Engineer: How does a nanobody grip a site where a strand's polar backbone runs beside a partly greasy helix? The target is a Pleckstrin homology domain-containing protein from Brevibacillus.

Target: MDVSRTIQFGPSECTLALSGWRAVIAFENRITMPYRFIKHVQVDSFTPEPGTLRMPGTEIPFSSTYAGRFLYGNDWYFLSFERTNHLLLLDLEGHAKYRKIVVQVENPTEIAVTLQQHLLAQHE

Starting nanobody: QVQLQESGGGLVQAGGSLRLSCAASGHTYSIATTGWFRQAPGKEREFVGAINPLGTYTSYADSVKDRFTISRDNAKNTVYLEMNNLKPEDTAVYYCAATNNVGLRLRRPDDFKYWGQGTQVTVSS

Structure prediction before any mutation:
């Protein structure tokens, strides 16, 4: 069981927690996302076009590994994955650091459904 | 890279029942919310209902609530629409649609990315 990337659900926010070498190469170990800033929750592929992502994040040549903060156009993305499919994608609006989070987690569909339930509860 | 194929349509008498199937193939990991839509001649495509990727939440248009049931069998990558107590106004081409978005308030055709080719349901009086 790989627990180096987990989503922790709080009452008004969730937190992406990274540990081990994945936190090291991403230069980040926790990203807190208030539910009100999460606009879309998706499970899909993400394949960056060559040369479209800029530093300071880590990209490993000849692999699908991306780690850390990347500038894409005028928007900051946080990427943490070693494969380009079956990823959790979060579109954010109003977040202090990131417009988009793209992360590999073990059960992305279950996490996405749970996250959506929290988003719906915030409208109450 | 996702293909949706509806089946199970046909002619049925008012008060009868039909079950439609929507089989998904290809990159099925990109399918989260699956919905059913219908389009009668001369009318716009209208929402019938939707189901989340785990089958734990369903929603329905008011016109079909309590008569139609959506379910899924994820081992077969198939979503079902069970239609009971059918009325002549249910006559339409029924479409299966899917999106990678997990949202449960997705009701517009523009919210859905993948579409089947449709199956005809005709309810005779």
């Amino acid at each position: 069981m790989d627990v180096s990337r987990t989503i922790q659900f709080g009452p008004s926010e969730c937190t992406l927690a990274l540990s081990g070498w994945r936190a090291v190469i991403a230069f980040e170990n926790r990203i807190t996302m208030p539910y009100r800033f999460i606009k879309h929750v998706q499970v899909d592929s993400f394949t960056p076009e060559p040369g479209t992502l800029r530093m300071p994040g880590t990209e490993i040549p000849f692999s699908s590994t991306y780690a850390g903060r990347f500038l894409y156009g005028n928007d900051w993305y946080f990427l943490s994955f070693e494969r380009t499919n079956h990823l959790l994608l979060l579109d954010l609006e109003g977040h202090a650091k990131y417009r988009k989070i793209v992360v590999q987690v073990e059960n992305p569909t279950e996490i996405a459904v749970t996250l959506q339930q929290h988003l719906l509860a915030q409208h109450e | 890279q996702v293909q949706l194929q509806e089946s199970g349509g046909g002619l049925v008498q008012a008060g009868g029942s039909l079950r439609l199937s929507c089989a998904a193939s290809g990159h099925t990991y990109s399918i989260a919310t699956t919905g059913w839509f219908r389009q009668a001649p001369g009318k716009e495509r209208e929402f019938v209902g939707a189901i989340n990727p785990l089958g734990t939440y369903t929603s329905y248009a008011d016109s079909v609530k309590d008569r139609f049931t959506i379910s899924r069998d994820n081992a077969k990558n198939t979503v079902y629409l069970e239609m009971n107590n059918l009325k002549p106004e249910d006559t339409a081409v029924y479409y299966c649609a899917a999106t990678n978005n997990v949202g449960l308030r997705l009701r517009r055709p523009d919210d859905f990315k993948y579409w089947g080719q449709g199956t005809q349901v005709t309810v005779s009086s």

Analyst: It has to satisfy hydrogen-bonding groups while covering nonpolar surface. Every structure and outcome here is computed, not measured. Numbering is sequential along each chain, rather than by an antibody scheme.

Engineer: Binder L54 in CDR2 rests against T109, E110 and V113 of the target helix. Does L54→V retain, exceed or fall short of the starting design's binding?

Analyst: It is predicted to fall short, with no reliable binding pose. Valine is probably too short to cover that patch.

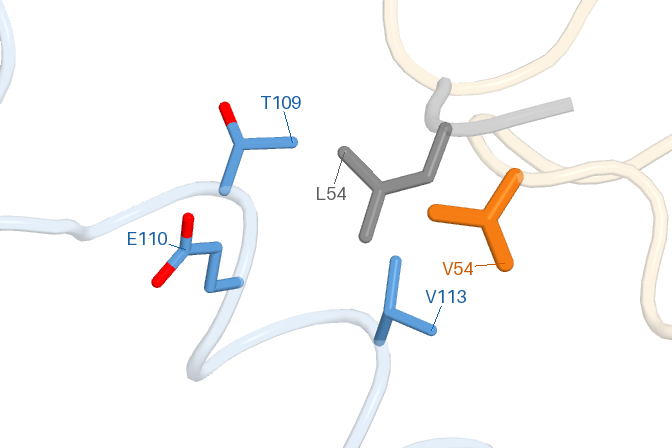
L54→V near target T109, E110 and V113, with the old side chain gray, the new one orange and target residues blue. The close-ups each come from a single predicted structure, whose polar contacts are dashed; the text follows the consensus of the predictions, so the two can differ.

Engineer: G103 in CDR3 just grazes target Q116. Is binding preserved with G103→W?

Analyst: No, predicted binding is reduced and the pose is uncertain. There may be no room for an indole ring.

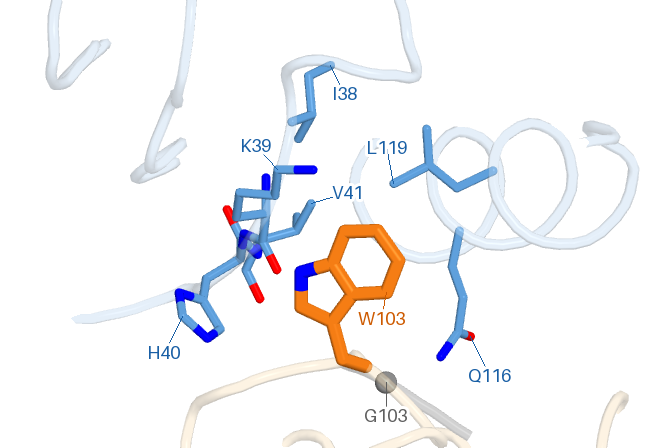
G103→W near target H40, V41, Q116 and L119.

Engineer: L104 in CDR3 leans on target L120. Which binds more strongly, L104→R or the starting design?

Analyst: The variant, by a wide predicted margin, so it becomes the current lead. Arginine touches target L119 and hydrogen-bonds to the backbone of Y35 and I38. Its long chain likely keeps nonpolar contact while its tip reaches carbonyls that leucine cannot bond with.

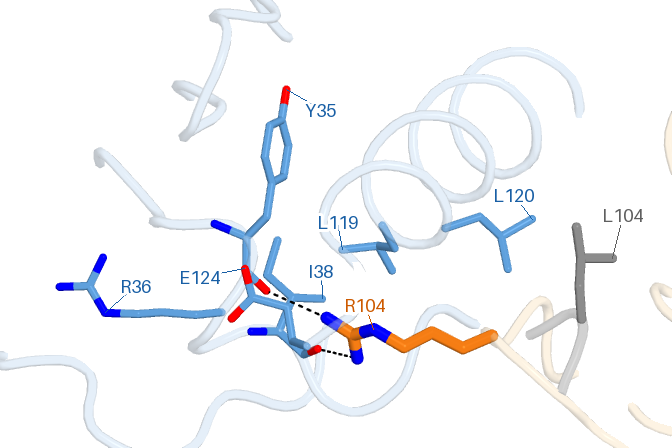
L104→R near target Y35, I38, L119 and L120, with the old binder laid onto the new pose.

Engineer: In this lead, G103's backbone hydrogen-bonds to target Q116. Where does G103→I stand?

Analyst: Below the lead in predicted binding. Isoleucine meets target H40, but binder R104 loses both backbone bonds and binder S30 loses its bond to target D44. A branched side chain seems to displace the loop.

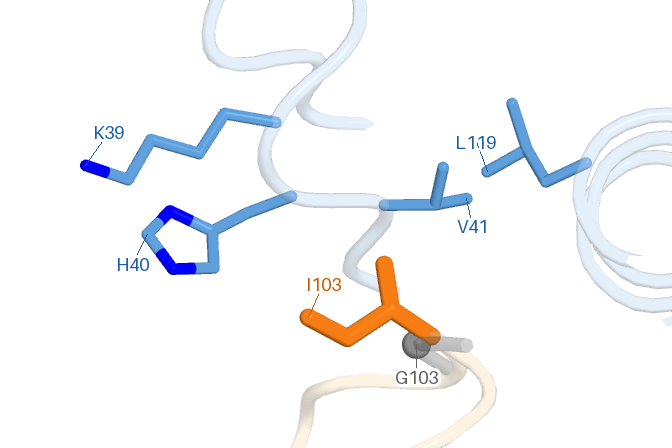
G103→I near target K39, H40, V41 and L119.

Engineer: Does binding survive L54→F, at the leucine against target T109, E110 and V113?

Analyst: No, it drops sharply in the prediction, with no dependable pose. Since valine also loses ground, the patch appears to favor leucine's particular size and shape.

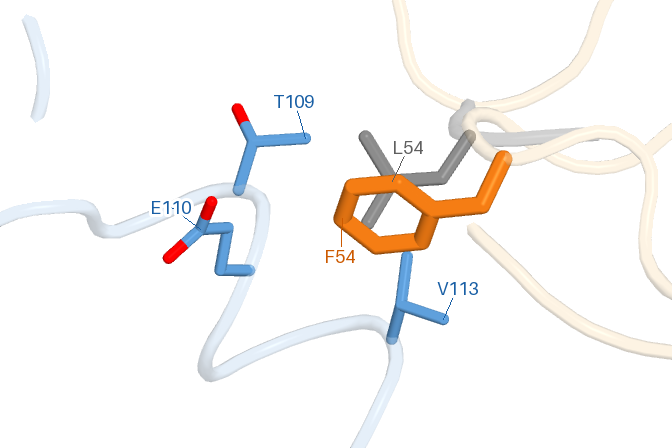
L54→F near target T109, E110 and V113.

Engineer: Rank G103→E, at the glycine bonded to target Q116, against the current lead.

Analyst: The lead is predicted to be far stronger, and the variant finds no convincing pose. Aromatic, aliphatic and acidic replacements all do worse, suggesting a need for glycine's small size or backbone freedom.

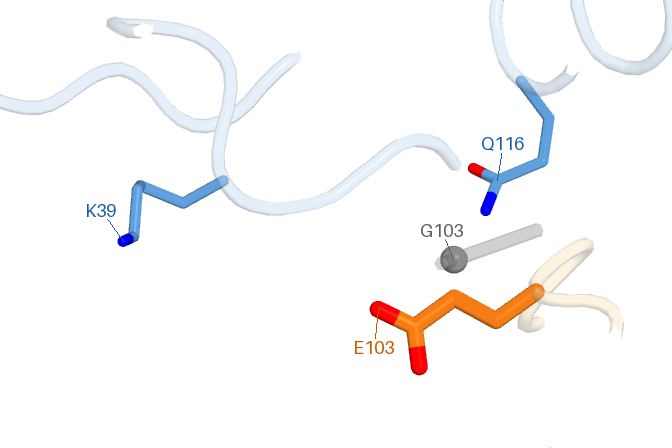
G103→E near target K39 and Q116.

Engineer: N101 in CDR3 lies against target H40 and Q42. Does N101→P match, beat or trail the lead?

Analyst: It trails badly in predicted binding, and its placement is unresolved. Both neighbors pair with the target strand through their backbones, and proline may distort that stretch.

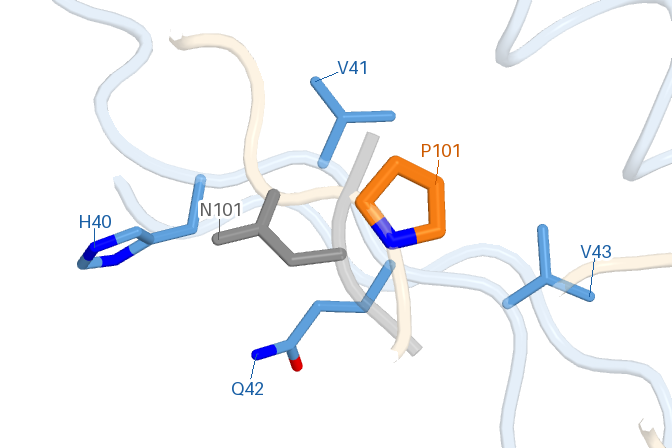
N101→P near target H40, V41, Q42 and V43, with the variant laid onto the earlier design's pose.

Engineer: Y57 in CDR2 touches target L120. N100 in CDR3 contacts target Q42, hydrogen-bonds to D44 and pairs backbones with V43. Is binding preserved with Y57→D + N100→T?

Analyst: No, the predicted loss is large, and no trustworthy pose emerges. Aspartate is a poor partner for leucine, and threonine may disturb the strand contacts, but the effects cannot be separated.

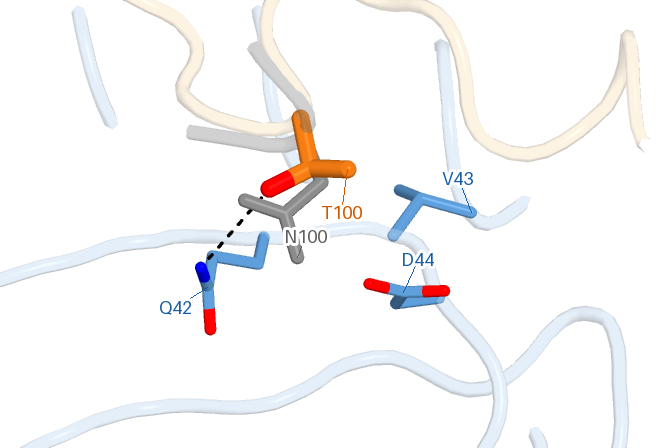
N100→T near target Q42, V43 and D44.

Engineer: Y57→M + R104→Y changes the tyrosine on target L120 and the arginine that reaches Y35, I38 and L119. Which is stronger, candidate or lead?

Analyst: The lead, by far, as modelled. Methionine makes no lasting contact, and the new tyrosine rests on target L120 without arginine's backbone bonds. Either loss could be responsible.

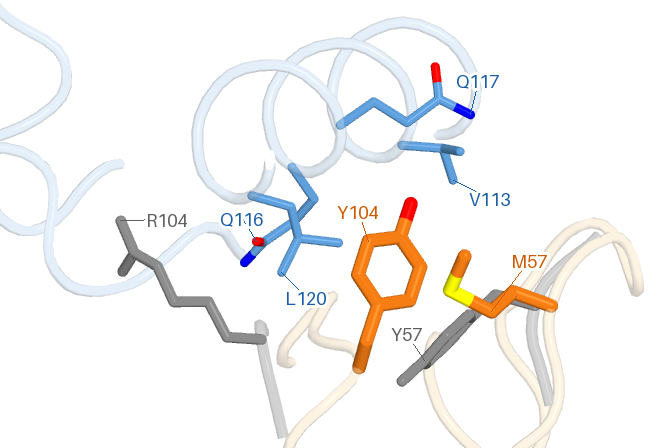
Y57→M + R104→Y near target V113, Q116, Q117 and L120, with the old binder laid onto the new pose.

Engineer: How does Y57→S alone compare, at that same contact with target L120?

Analyst: Its predicted binding falls far short. Serine has no stable contact, and binder N100 loses its backbone pairing with target V43. With this change isolated, the ring's cover over L120 looks important, perhaps steadying the whole pose.

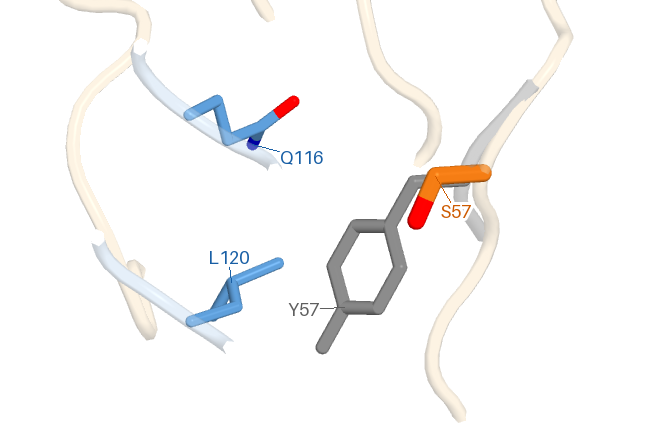
Y57→S near target Q116 and L120.

Engineer: P53 in CDR2 sits against target T109 and V113, and N101 against H40 and Q42. Does binding hold with P53→Y + N101→Q?

Analyst: No, it is expected to weaken greatly, and the pose is undetermined. Both replacements are larger and may crowd the interface, though neither can be singled out.

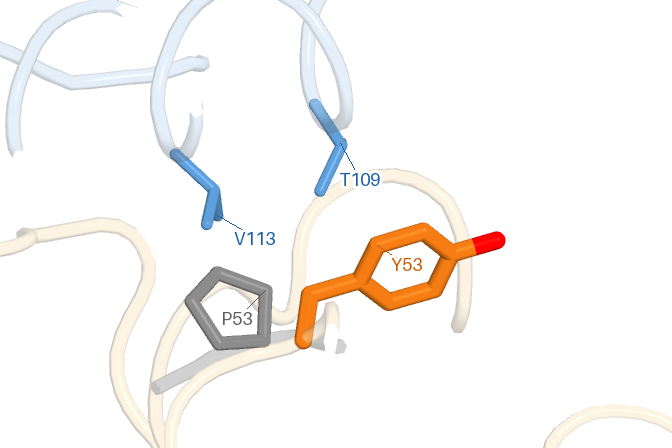
P53→Y near target T109 and V113.

Engineer: Y29 in CDR1 hydrogen-bonds to target S45 and touches N85 and H86. N52 in CDR2 hydrogen-bonds to target Q116. How does Y29→S + N52→Y rank?

Analyst: Far behind the lead in the prediction, without a credible pose. Removing one ring may cost contact, and adding the other may disrupt the bond to Q116. Their shares are unknown.

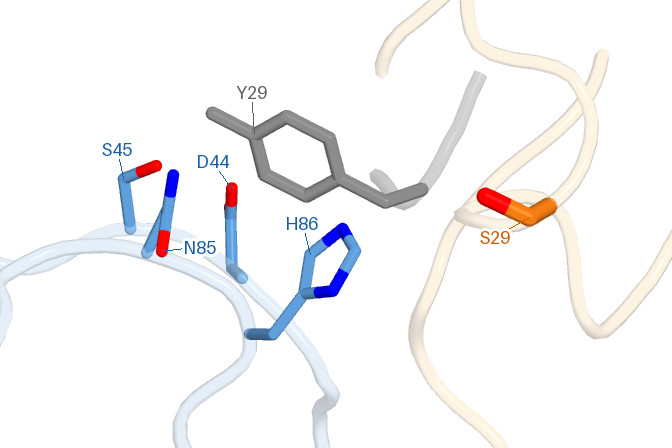
Y29→S near target D44, S45, N85 and H86.

Engineer: A32 in CDR1 has no consistent contact with the target. Does A32→L retain, exceed or fall short of the lead's binding?

Analyst: It is predicted to exceed it and becomes the current lead. Leucine makes no consistent contact either, but binder S30 trades its bond to target D44 for one to V43's backbone, and binder Y29 trades target S45 for a backbone bond with H86. Binder N100 leaves target Q42. The gain is probably indirect, through reshaping of CDR1.

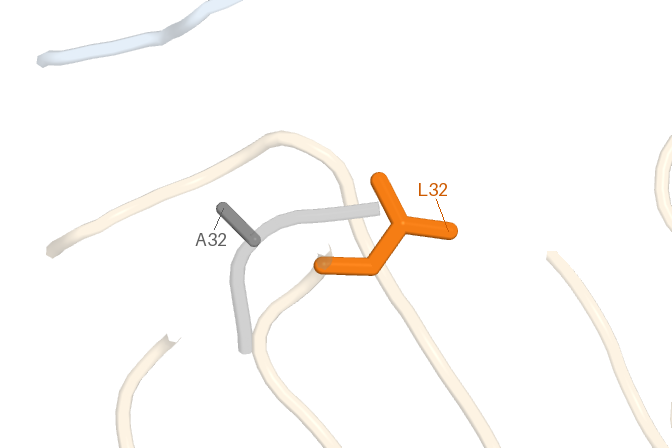
A32→L, with no target residue close enough to be drawn.

Engineer: Y29 now contacts target N85 and H86. V102 in CDR3 pairs backbones with target V41 and nestles against A112, V113 and Q116. Is binding preserved with Y29→F + V102→F?

Analyst: No, predicted binding is much reduced. F102 keeps the pairing and spreads onto target V43 and T109, and binder K113 gains a salt bridge to target D44. However, F29 loses hold, binder S30 leaves V43 and binder L54 leaves T109. The bulkier F102 may displace its neighbors, but it is not tested alone.

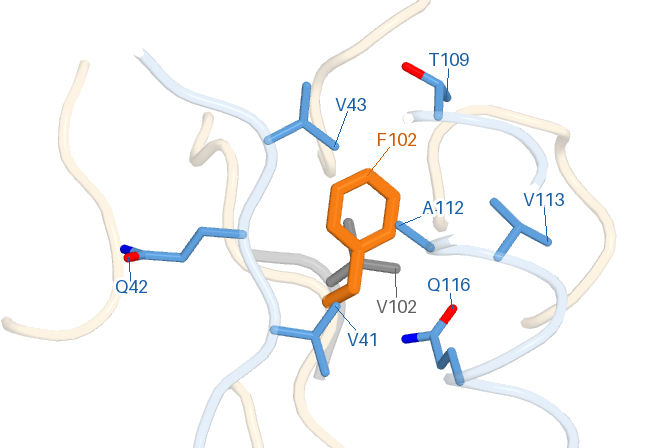
V102→F near target V41, V43, T109, A112, V113 and Q116.

Engineer: Rank Y29→F + T56→I against the lead. Y29 meets target N85 and H86, while T56 in CDR2 only brushes V113 and Q117.

Analyst: The lead is predicted to bind more strongly. I56 remains peripheral, F29 again loses contact, and binder S30 again leaves target V43. That repetition suggests Y29→F unsettles CDR1, although it never appears by itself.

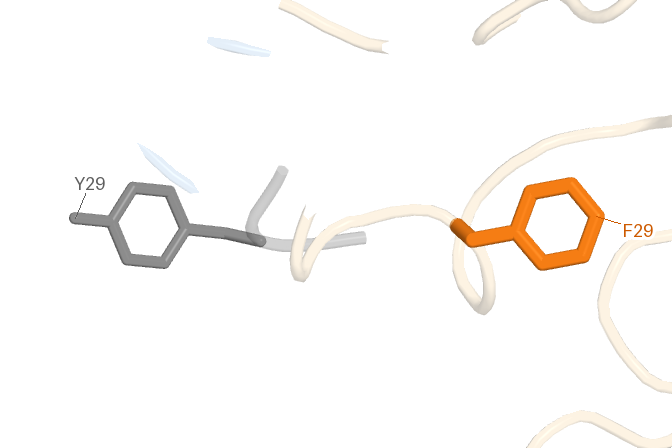
Y29→F, with the old binder laid onto the new pose and no target residue close enough to be drawn.

Engineer: S30 touches target V43 and hydrogen-bonds to its backbone. N100 also bonds to that backbone and lies against D44. Does S30→Q + N100→H match, beat or trail the lead?

Analyst: It beats it in predicted binding and takes over as lead. Both new residues keep the old contacts, while binder Y29 loses target N85 and H86. The contacts do not explain the gain, and neither change can claim it alone.

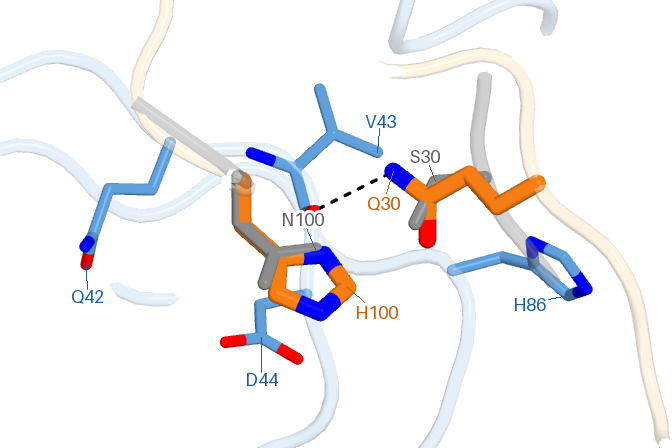
S30→Q + N100→H near target Q42, V43, D44 and H86.

Engineer: Which design is best overall?

Analyst: The one carrying S30→Q + A32→L + N100→H + L104→R. Its modelled interface is confident, and its predicted binding is far better than the start's.

Final nanobody: QVQLQESGGGLVQAGGSLRLSCAASGHTYQILTTGWFRQAPGKEREFVGAINPLGTYTSYADSVKDRFTISRDNAKNTVYLEMNNLKPEDTAVYYCAATHNVGRRLRRPDDFKYWGQGTQVTVSS

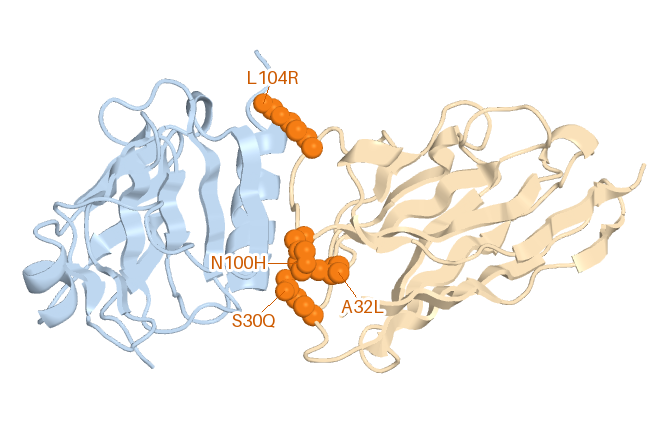
The whole final complex, with the target pale blue, the binder pale orange and side chains that differ from the start as orange spheres.

Engineer: What does this target want from a binder?

Analyst: Along the strand, the predictions favor backbone pairing of binder positions 100 and 102 with target V43 and V41, supported by polar Q30, H100 and N101. Along the helix, they favor fitted nonpolar contacts: binder P53 and L54 over target T109 and V113, V102 against A112, and the Y57 ring on L120. Binder N52 and G103 hydrogen-bond to target Q116.

Arginine at 104 gives the largest predicted gain, apparently by reaching exposed backbone. Its exact partner is uncertain, since the final model bonds it to target L119 instead of Y35 and I38. Leucine at 32 seems to help indirectly.

The predictions argue against replacing glycine at 103, resizing leucine at 54, putting proline at 101 or removing the ring at 57. Extra bulk at 52, 53 or 102 and loss of tyrosine at 29 are also suspect, though that evidence comes only from paired changes.